The target is a carrier domain-containing protein from Amycolatopsis.

Target sequence: MSHGEHAPADRQDLDGLVIGIWRDVLSGPVGPDDDFFALGGDSIKAGQIVARLRKQARTGLSLAEFLAEVSTPRELAALVRARAV

Starting nanobody, numbered sequentially along the chain: QVQLQESGGGLVQAGGSLRLSCAASGSGFVILSMGWYRQAPGKEREFVAGIDIRGNINYADSVKGRFTISRDNAKNTVYLQMNSLKPEDTAVYYCAVLVVRYDDDTGTVYPEEDYWGQGTQVTVSS

Modelled complex:
């Protein structure tokens, strides 16, 4: 057995997770710096993103925080990281 | 349900100042924006000032430089500081909030809703 098991938190996994969720909810291409509302986001889609991210990243992110502070997937990933520690 | 409580109106001489406040209470919603409209007798209700959840502020041209809107997020309260008041500022001032309701258990978010206060009279005498 030559594999060492190593399970550190991987920040690149979070960025990819966030973008994937945005692509699913917004039904289209999403880059890390694309603006949520310019991509067709609205309050309902914001709620869908928050709910999925809560489940998949186990974060306490609120809808209010998303709407107040998030414009891009990169910003969302940063906000989730900041809340973790 | 969102409930709004306005205060701070009254009678003031031209050149004077008043500070309006509007507190929003309730649960299960996010306030997207808060602001003030006014309606003078015989006129249509008009926008005065607004502040959104991100802190972006807008003013009607007629009040720029004289009125200042601000928000206390801890109290869900919006304020309108009205300086250099003129007789044409006489109106009933209405607090208005735009909210979204949500079910935290299911993640369901409902369409945006407008809520209006009862109005507070501002009278500016010459």
């Amino acid at each position: 057995m030559s594999h060492g098991e190593h399970a550190p938190a991987d920040r690149q996994d979070l960025d990819g997770l966030v973008i994937g969720i945005w692509r699913d909810v917004l039904s289209g291409p999403v880059g890390p710096d694309d603006d949520f509302f310019a991509l067709g986001g609205d309050s309902i889609k914001a709620g869908q993103i928050v709910a999925r991210l809560r489940k998949q990243a186990r974060t306490g992110l609120s809808l209010a925080e998303f709407l107040a502070e998030v414009s891009t997937p990169r910003e969302l990933a940063a906000l989730v990281r900041a809340r973790a520690v | 349900q969102v409930q709004l409580q306005e205060s701070g109106g009254g009678l003031v001489q031209a050149g004077g100042s008043l500070r309006l406040s509007c507190a929003a209470s309730g649960s299960g919603f996010v306030i997207l924006s808060m602001g003030w409209y006014r309606q003078a007798p015989g006129k249509e209700r008009e926008f005065v000032a607004g502040i959104d959840i991100r802190g972006n502020i807008n003013y009607a041209d007629s009040v720029k430089g004289r009125f200042t809107i601000s928000r206390d997020n801890a109290k869900n309260t919006v304020y309108l500081q009205m300086n250099s008041l003129k007789p044409e500022d006489t109106a009933v001032y209405y607090c208005a909030v735009l909210v979204v309701r949500y079910d935290d258990d299911t993640g369901t978010v409902y369409p945006e809703e407008d809520y209006w206060g009862q109005g507070t009279q501002v009278t500016v005498s010459s």

Every structure and binding outcome here comes from computation, and none has been measured.

## Variant 1: V30F/V100Y

With V30F/V100Y, the binder's predicted affinity holds about steady. In CDR1, V30 rests against target L63 and A64, while the larger F30 keeps L63 and reaches G47, V50, A51 and R54. In CDR3, V100 only grazes target S43 and L63, whereas Y100 packs against both, adds I44 and hydrogen bonds to S43.

The pose shifts, however. The binder gains contacts elsewhere, including a salt bridge from D105 to target K55, but its CDR2 residues I53 and R54 leave target A68, and that arginine loses its hydrogen bond to the target's L67 backbone. Gains and losses seem to cancel, and the starting sequence remains the working design.

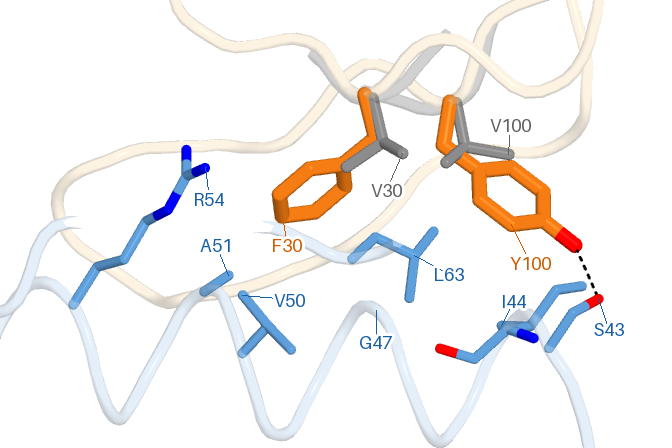
V30F/V100Y with the old binder laid onto the new pose, showing old side chains in gray, new ones in orange, and target residues including S43, R54 and L63 in blue. Here and below, any dashes link polar atoms that lie close in one sampled model; the text goes by what most predictions agree on, which may be fewer bonds.

## Variant 2: I53T/D104E

The predicted effect of I53T/D104E on binding is detrimental. Binder I53 sits against target L67 and A68, a greasy patch that probably suits isoleucine better than the smaller, polar threonine. In CDR3, D104 just brushes target R54, and glutamate lengthens it while keeping the charge. The variant has no reliable pose, so neither substitution can be singled out.

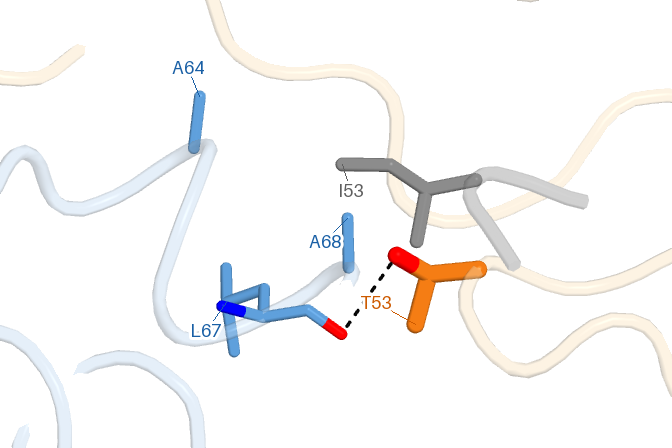
I53T beside target A64, L67 and A68.

## Variant 3: L32F/I53L/D104T/G107R

Compared with the working design, L32F/I53L/D104T/G107R is predicted to bind far worse. Binder L32 lies at the edge of target L67, and G107 skims target G47 and A51, so both substitutions add bulk where room may be limited. I53L reshapes a hydrophobic contact, and D104T removes a negative charge near target R54. With no dependable pose, the cause stays open.

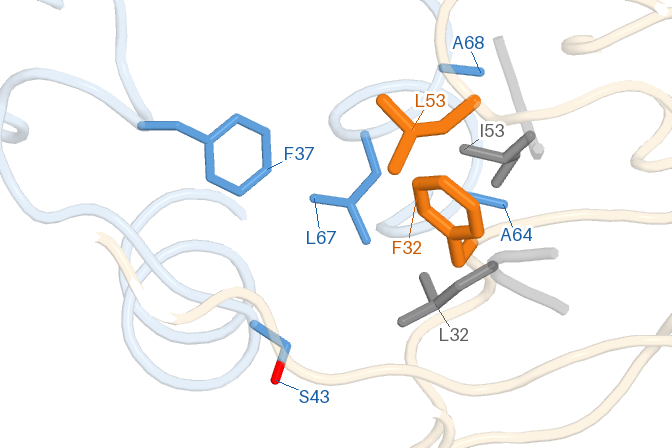
I53L and L32F with target F37, S43, A64, L67 and A68.

## Variant 4: R54V

R54V versus the working design: the predicted advantage goes to the working design. The binder's R54 hydrogen bonds to the backbone of target L67 and V70, makes another hydrogen bond to S71, and lies against A68. Arginine is long and ends in several hydrogen bond donors, which suits exposed backbone carbonyls where a helix gives way to a loop.

Valine has neither the reach nor the donors, and the complex no longer settles convincingly. Because this substitution comes alone, it is good evidence that the arginine helps anchor the binder.

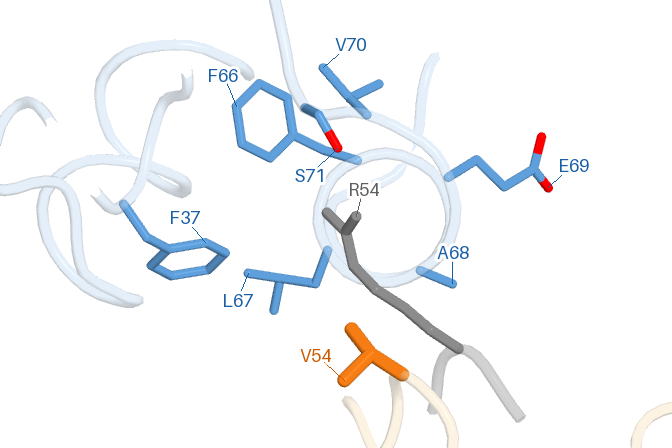
R54V near target L67, A68, V70 and S71.

## Variant 5: V30F/I53F/V100A/D104G

The sequence containing V30F/I53F/V100A/D104G is expected to bind much more loosely, and its placement on the target is uncertain. It puts aromatic rings at both binder positions facing the target's L63–A68 stretch, while trimming two CDR3 side chains that made only glancing contact. F30 is tolerated alongside Y100 in variant 1, so the trouble may lie in the other substitutions or in the combination.

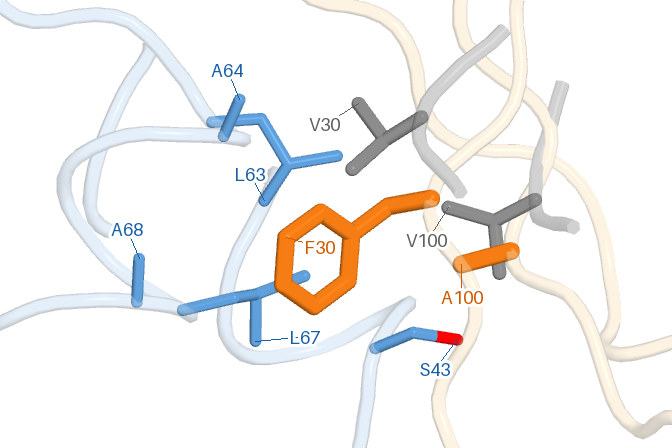
V30F and V100A with target S43, L63, A64, L67 and A68.

## Variant 6: L32F/R54L/Y102M/V109D

When the binder carries L32F/R54L/Y102M/V109D, its predicted affinity falls sharply. Leucine cannot supply the hydrogen bonds of binder R54, and F32 adds bulk near target L67. In CDR3, methionine replaces the ring that Y102 sets against target L63, and aspartate puts a charge where V109 meets target I44 and G47. Any of these could contribute, and no trustworthy pose emerges to separate them.

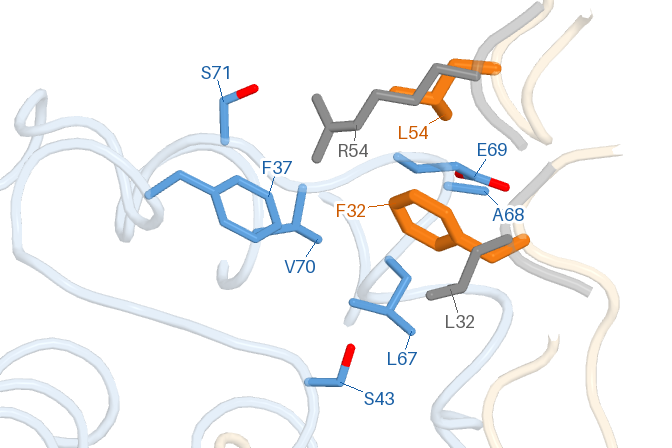
R54L and L32F laid onto the earlier design's pose, near target L67, A68, V70 and S71.

## Variant 7: L32G/I53S/R54Y/G107D

The computed effect of L32G/I53S/R54Y/G107D on binding is strongly detrimental. G32 and S53 remove hydrophobic surface near target L67, and tyrosine's lone hydroxyl is unlikely to reproduce the hydrogen bond network of binder R54. D107 adds a charge close to target G47 and A51. The pose is unresolved, so these explanations are only inferences.

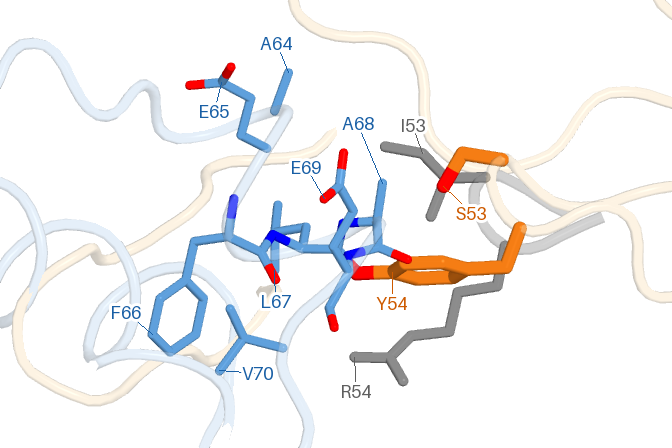
R54Y and I53S laid onto the earlier design's pose, beside target A64, L67, A68 and V70.

## Variant 8: I53T/D104N

Set against the working design, I53T/D104N is predicted to bind much worse, with no credible pose. Threonine again replaces the isoleucine facing target L67 and A68, this time paired with a neutral residue near target R54. Both T53 variants lose ground, which suggests that the patch prefers a hydrophobic partner, although both also alter binder position 104.

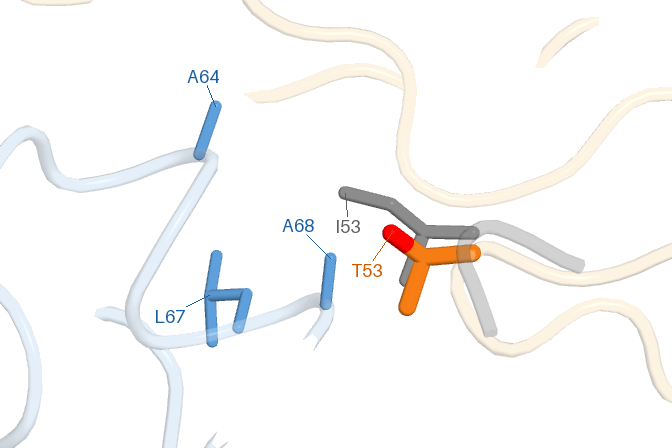
I53T laid onto the earlier design's pose, with target A64, L67 and A68.

## Variant 9: V30E/I53F/R54G/D104T

Between V30E/I53F/R54G/D104T and the working design, the prediction favors the working design by a wide margin. E30 brings a charge to the nonpolar target pair L63 and A64, F53 may crowd target L67 and A68, and T104 drops an acid near target R54. G54 removes the binder's anchoring side chain altogether. The binder finds no firm position, as also happens when that arginine alone is replaced.

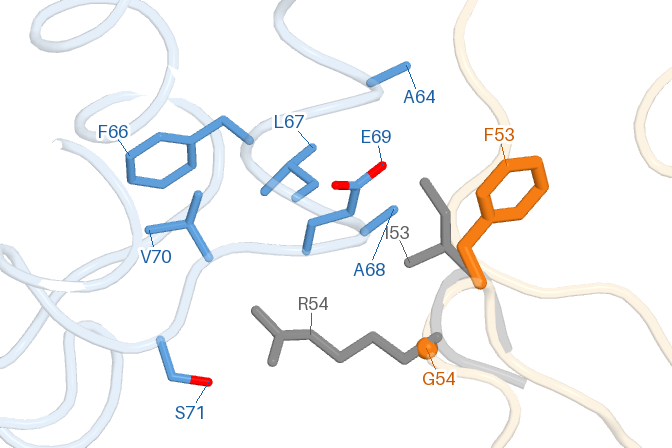
R54G and I53F laid onto the earlier design's pose, near target L67, A68, V70 and S71.

## Variant 10: V30D/I53W/D104W/V109L

The sequence containing V30D/I53W/D104W/V109L is predicted to hold the target far more loosely. Binder R54 is intact, yet there is still no reliable pose. An acid facing target L63 and A64 is a plausible liability, as is a bulky tryptophan against target L67 and A68. W104 and L109 also enlarge CDR3 near target R54 and I44, and their effects cannot be separated from the rest.

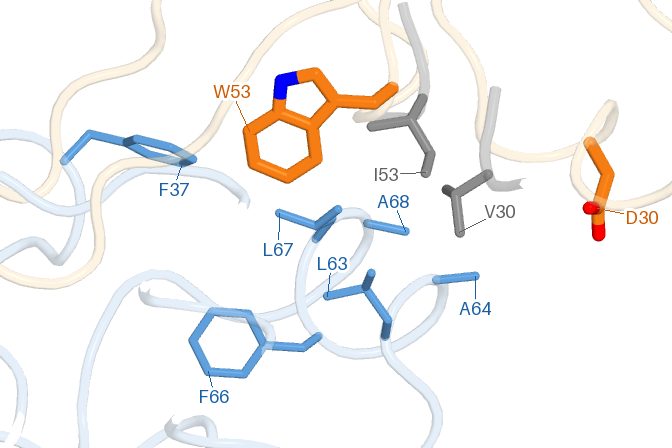
I53W and V30D laid onto the earlier design's pose, with target L63, A64, L67 and A68.

## Variant 11: V30I/V99G/Y102W/D104E

With V30I/V99G/Y102W/D104E, the binder's predicted affinity rises. Where Y102 packs only against target L63, W102 spreads across G47, V50, A51, R54, S62 and L63 and hydrogen bonds to the G47 backbone. Tryptophan's broad ring suits a surface lined with small and nonpolar residues, and its ring NH can donate to a carbonyl.

The longer E104 turns a marginal contact with target R54 into a salt bridge. I30 keeps valine's contacts with target L63 and A64, and binder position 99 has no steady contact before or after. W102 changes the interface most, but the credit belongs to the set, and all four substitutions enter the working design.

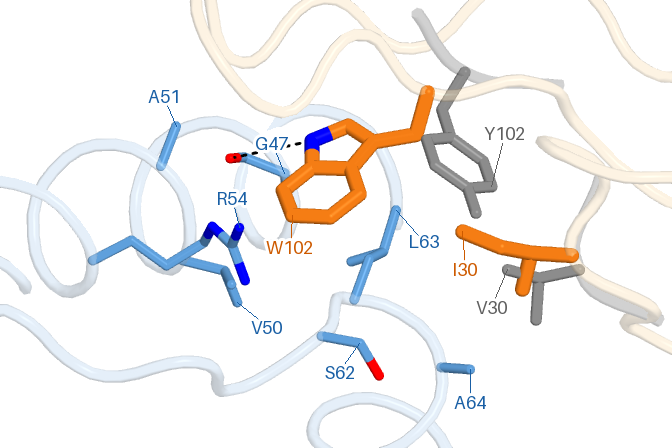
Y102W and V30I with target G47, V50, A51, R54, S62, L63 and A64.

## Variant 12: V109N

The modelled effect of V109N on binding is unfavorable. Like valine, N109 lies against target I44, and it adds a hydrogen bond to the target's S43 backbone. Binder E112 also picks up a hydrogen bond to S43, but W102 loses its packing against target R54. The new bonds apparently do not repay that loss and the cost of placing a polar group beside an isoleucine, so V109 stays.

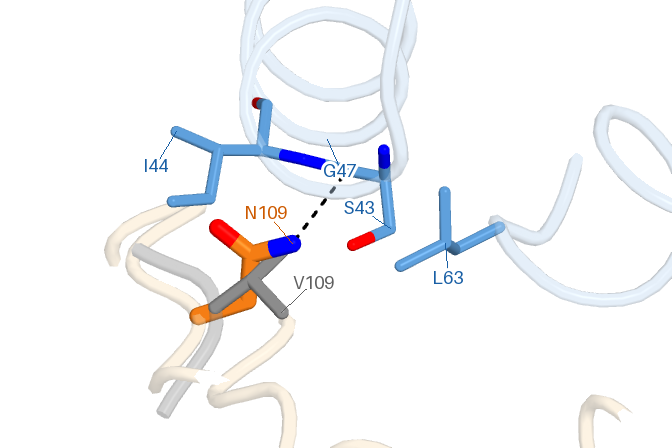
V109N beside target S43, I44, G47 and L63.

## Variant 13: N58D

Compared with the working design, N58D is predicted to bind better. Neither asparagine nor aspartate at this CDR2 position makes steady contact with the target, so the contacts do not explain the gain. The added negative charge might influence the loop's shape or longer-range electrostatics. D58 joins the working design.

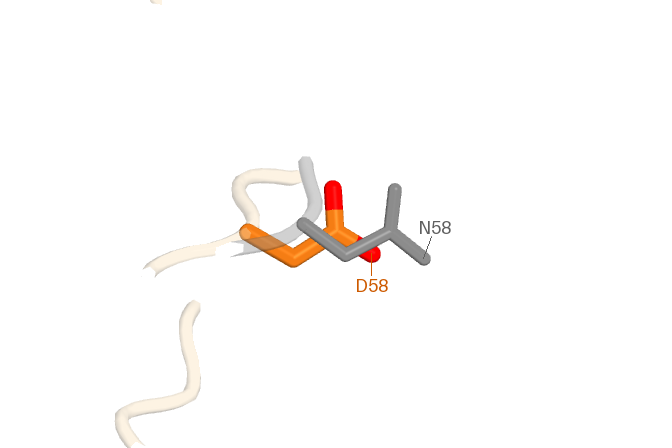
N58D, with no target residue close enough to be drawn.

## Variant 14: D105Q

D105Q versus the working design: a large predicted advantage for the working design. Binder D105 hydrogen bonds to target K55 through its backbone, while Q105 has no lasting target contact. The effect spreads, as W102 loses target A51 and its bond to the G47 backbone, and I53 loses target A64.

Glutamine has the same backbone atoms, so aspartate's short, charged side chain probably helps hold CDR3 in position, perhaps aided by attraction to the nearby lysine.

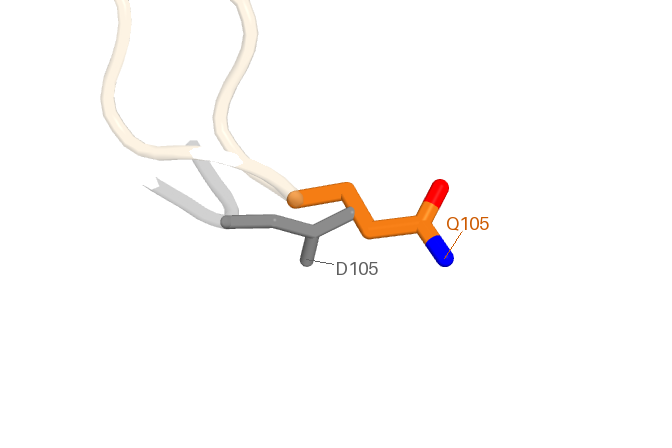
D105Q with the old binder laid onto the new pose and no target residue close enough to be drawn.

## Variant 15: I30V/W102Y

The sequence containing I30V/W102Y is expected to bind far more loosely. It restores two starting residues while keeping G99, E104 and D58. V30 touches the same target residues as I30, but Y102 retreats to target L63 alone, giving up the broad packing and the G47 hydrogen bond. A new contact between V109 and target S43 does not compensate. Tryptophan looks like the more important loss, though the pair is not separated.

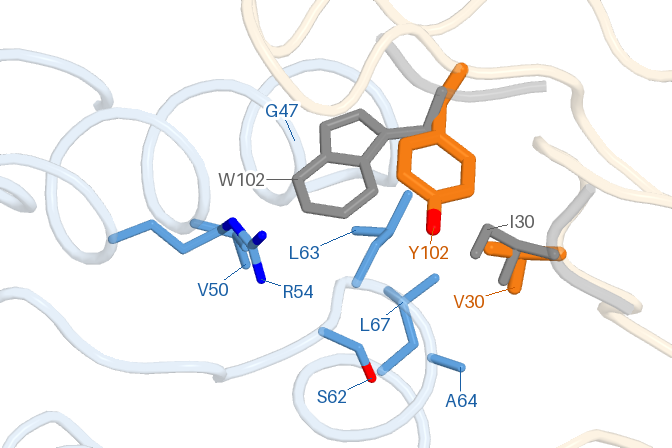
W102Y and I30V with target G47, V50, R54, S62, L63 and A64.

## Variant 16: T106A/G107F

Once T106A/G107F is introduced, predicted affinity drops steeply. Binder T106 lightly touches target A51, a contact that alanine lacks. G107 passes close to target I44, G47, Q48 and A51, whereas F107 packs against A51 and R54.

W102 loses those very same partners, along with its hydrogen bond to G47. The phenylalanine thus appears to compete with the tryptophan, although losing glycine's flexibility or threonine's hydroxyl could also disturb the loop.

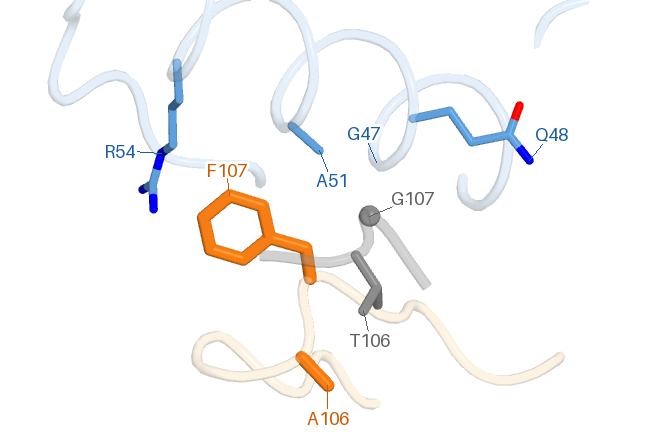
G107F and T106A with target G47, Q48, A51 and R54.

## Variant 17: L98K/E104Q

The predicted effect of L98K/E104Q on binding is favorable. E104 packs against target R54 and forms a salt bridge with it. Q104, of similar length, keeps the packing and makes a hydrogen bond instead, which suggests that reach and polarity can suffice without a charge. Binder position 98 has no steady target contact as either leucine or lysine. The contacts do not account for the improvement, and both substitutions pass into the working design.

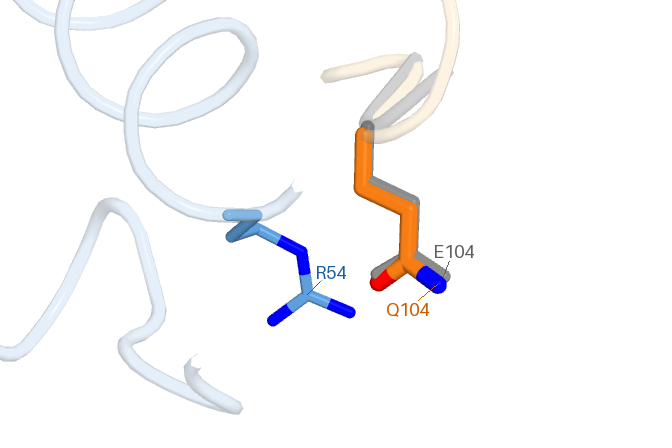
E104Q next to target R54.

## Variant 18: I30F/R54Y/D105E/V109W

Measured against the working design by prediction, I30F/R54Y/D105E/V109W binds far worse and has no dependable pose. It replaces the binder arginine that bonds to target L67, V70 and S71, and lengthens the aspartate beside target K55. Both positions have already proved sensitive to single substitutions. F30 and W109 add large rings near target L63 and I44, where they might crowd W102.

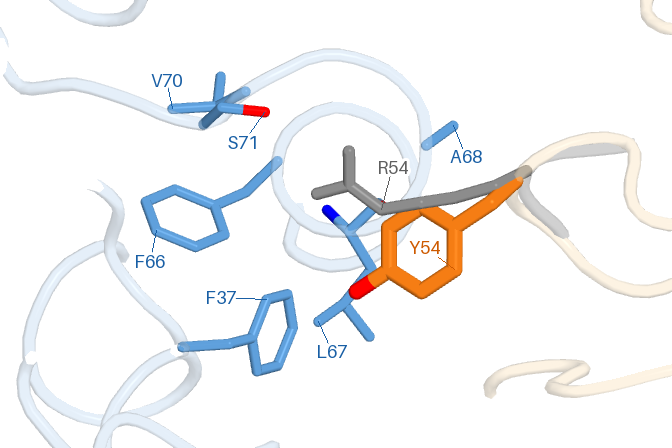
R54Y laid onto the earlier design's pose, near target L67, A68, V70 and S71.

## What the predictions favor

The best design is variant 17, which differs from the start by V30I/N58D/L98K/V99G/Y102W/D104Q. It is predicted to bind far better, with a confidently modelled interface.

Final sequence: QVQLQESGGGLVQAGGSLRLSCAASGSGFIILSMGWYRQAPGKEREFVAGIDIRGNIDYADSVKGRFTISRDNAKNTVYLQMNSLKPEDTAVYYCAVKGVRWDQDTGTVYPEEDYWGQGTQVTVSS

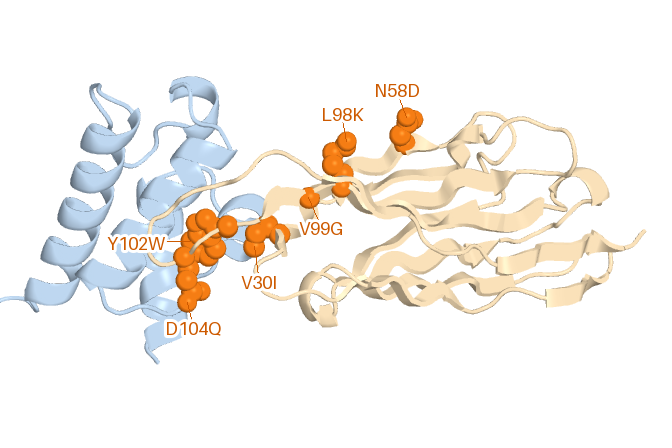
The final complex, with the target in pale blue, the binder in pale orange, and side chains that differ from the start as orange spheres.

The predictions favor medium-sized hydrophobic residues against the target's nonpolar surfaces: binder I30 on L63 and A64, I53 on A64, L67 and A68, and V109 on I44. They also favor two large side chains that combine packing with hydrogen bonds to the target's backbone. One is binder R54 at target L67, V70 and S71, and the other is W102, which bonds to G47 and covers the surface from there to L63.

Beside the tryptophan, a long polar residue at binder position 104 suits target R54, and aspartate is preferred at 105, near target K55. Binder D58, K98 and G99 belong to the best design but make no steady contact, and their roles remain unexplained.

The clearest changes to avoid are R54V, D105Q and V109N, each unfavorable on its own. Evidence from combined substitutions also argues against acids at binder position 30, polar or aromatic residues at 53, and bulk at 107. Above all, the predictions favor keeping the binder's arginine and tryptophan seated, since new contacts that come at their expense bring no net gain.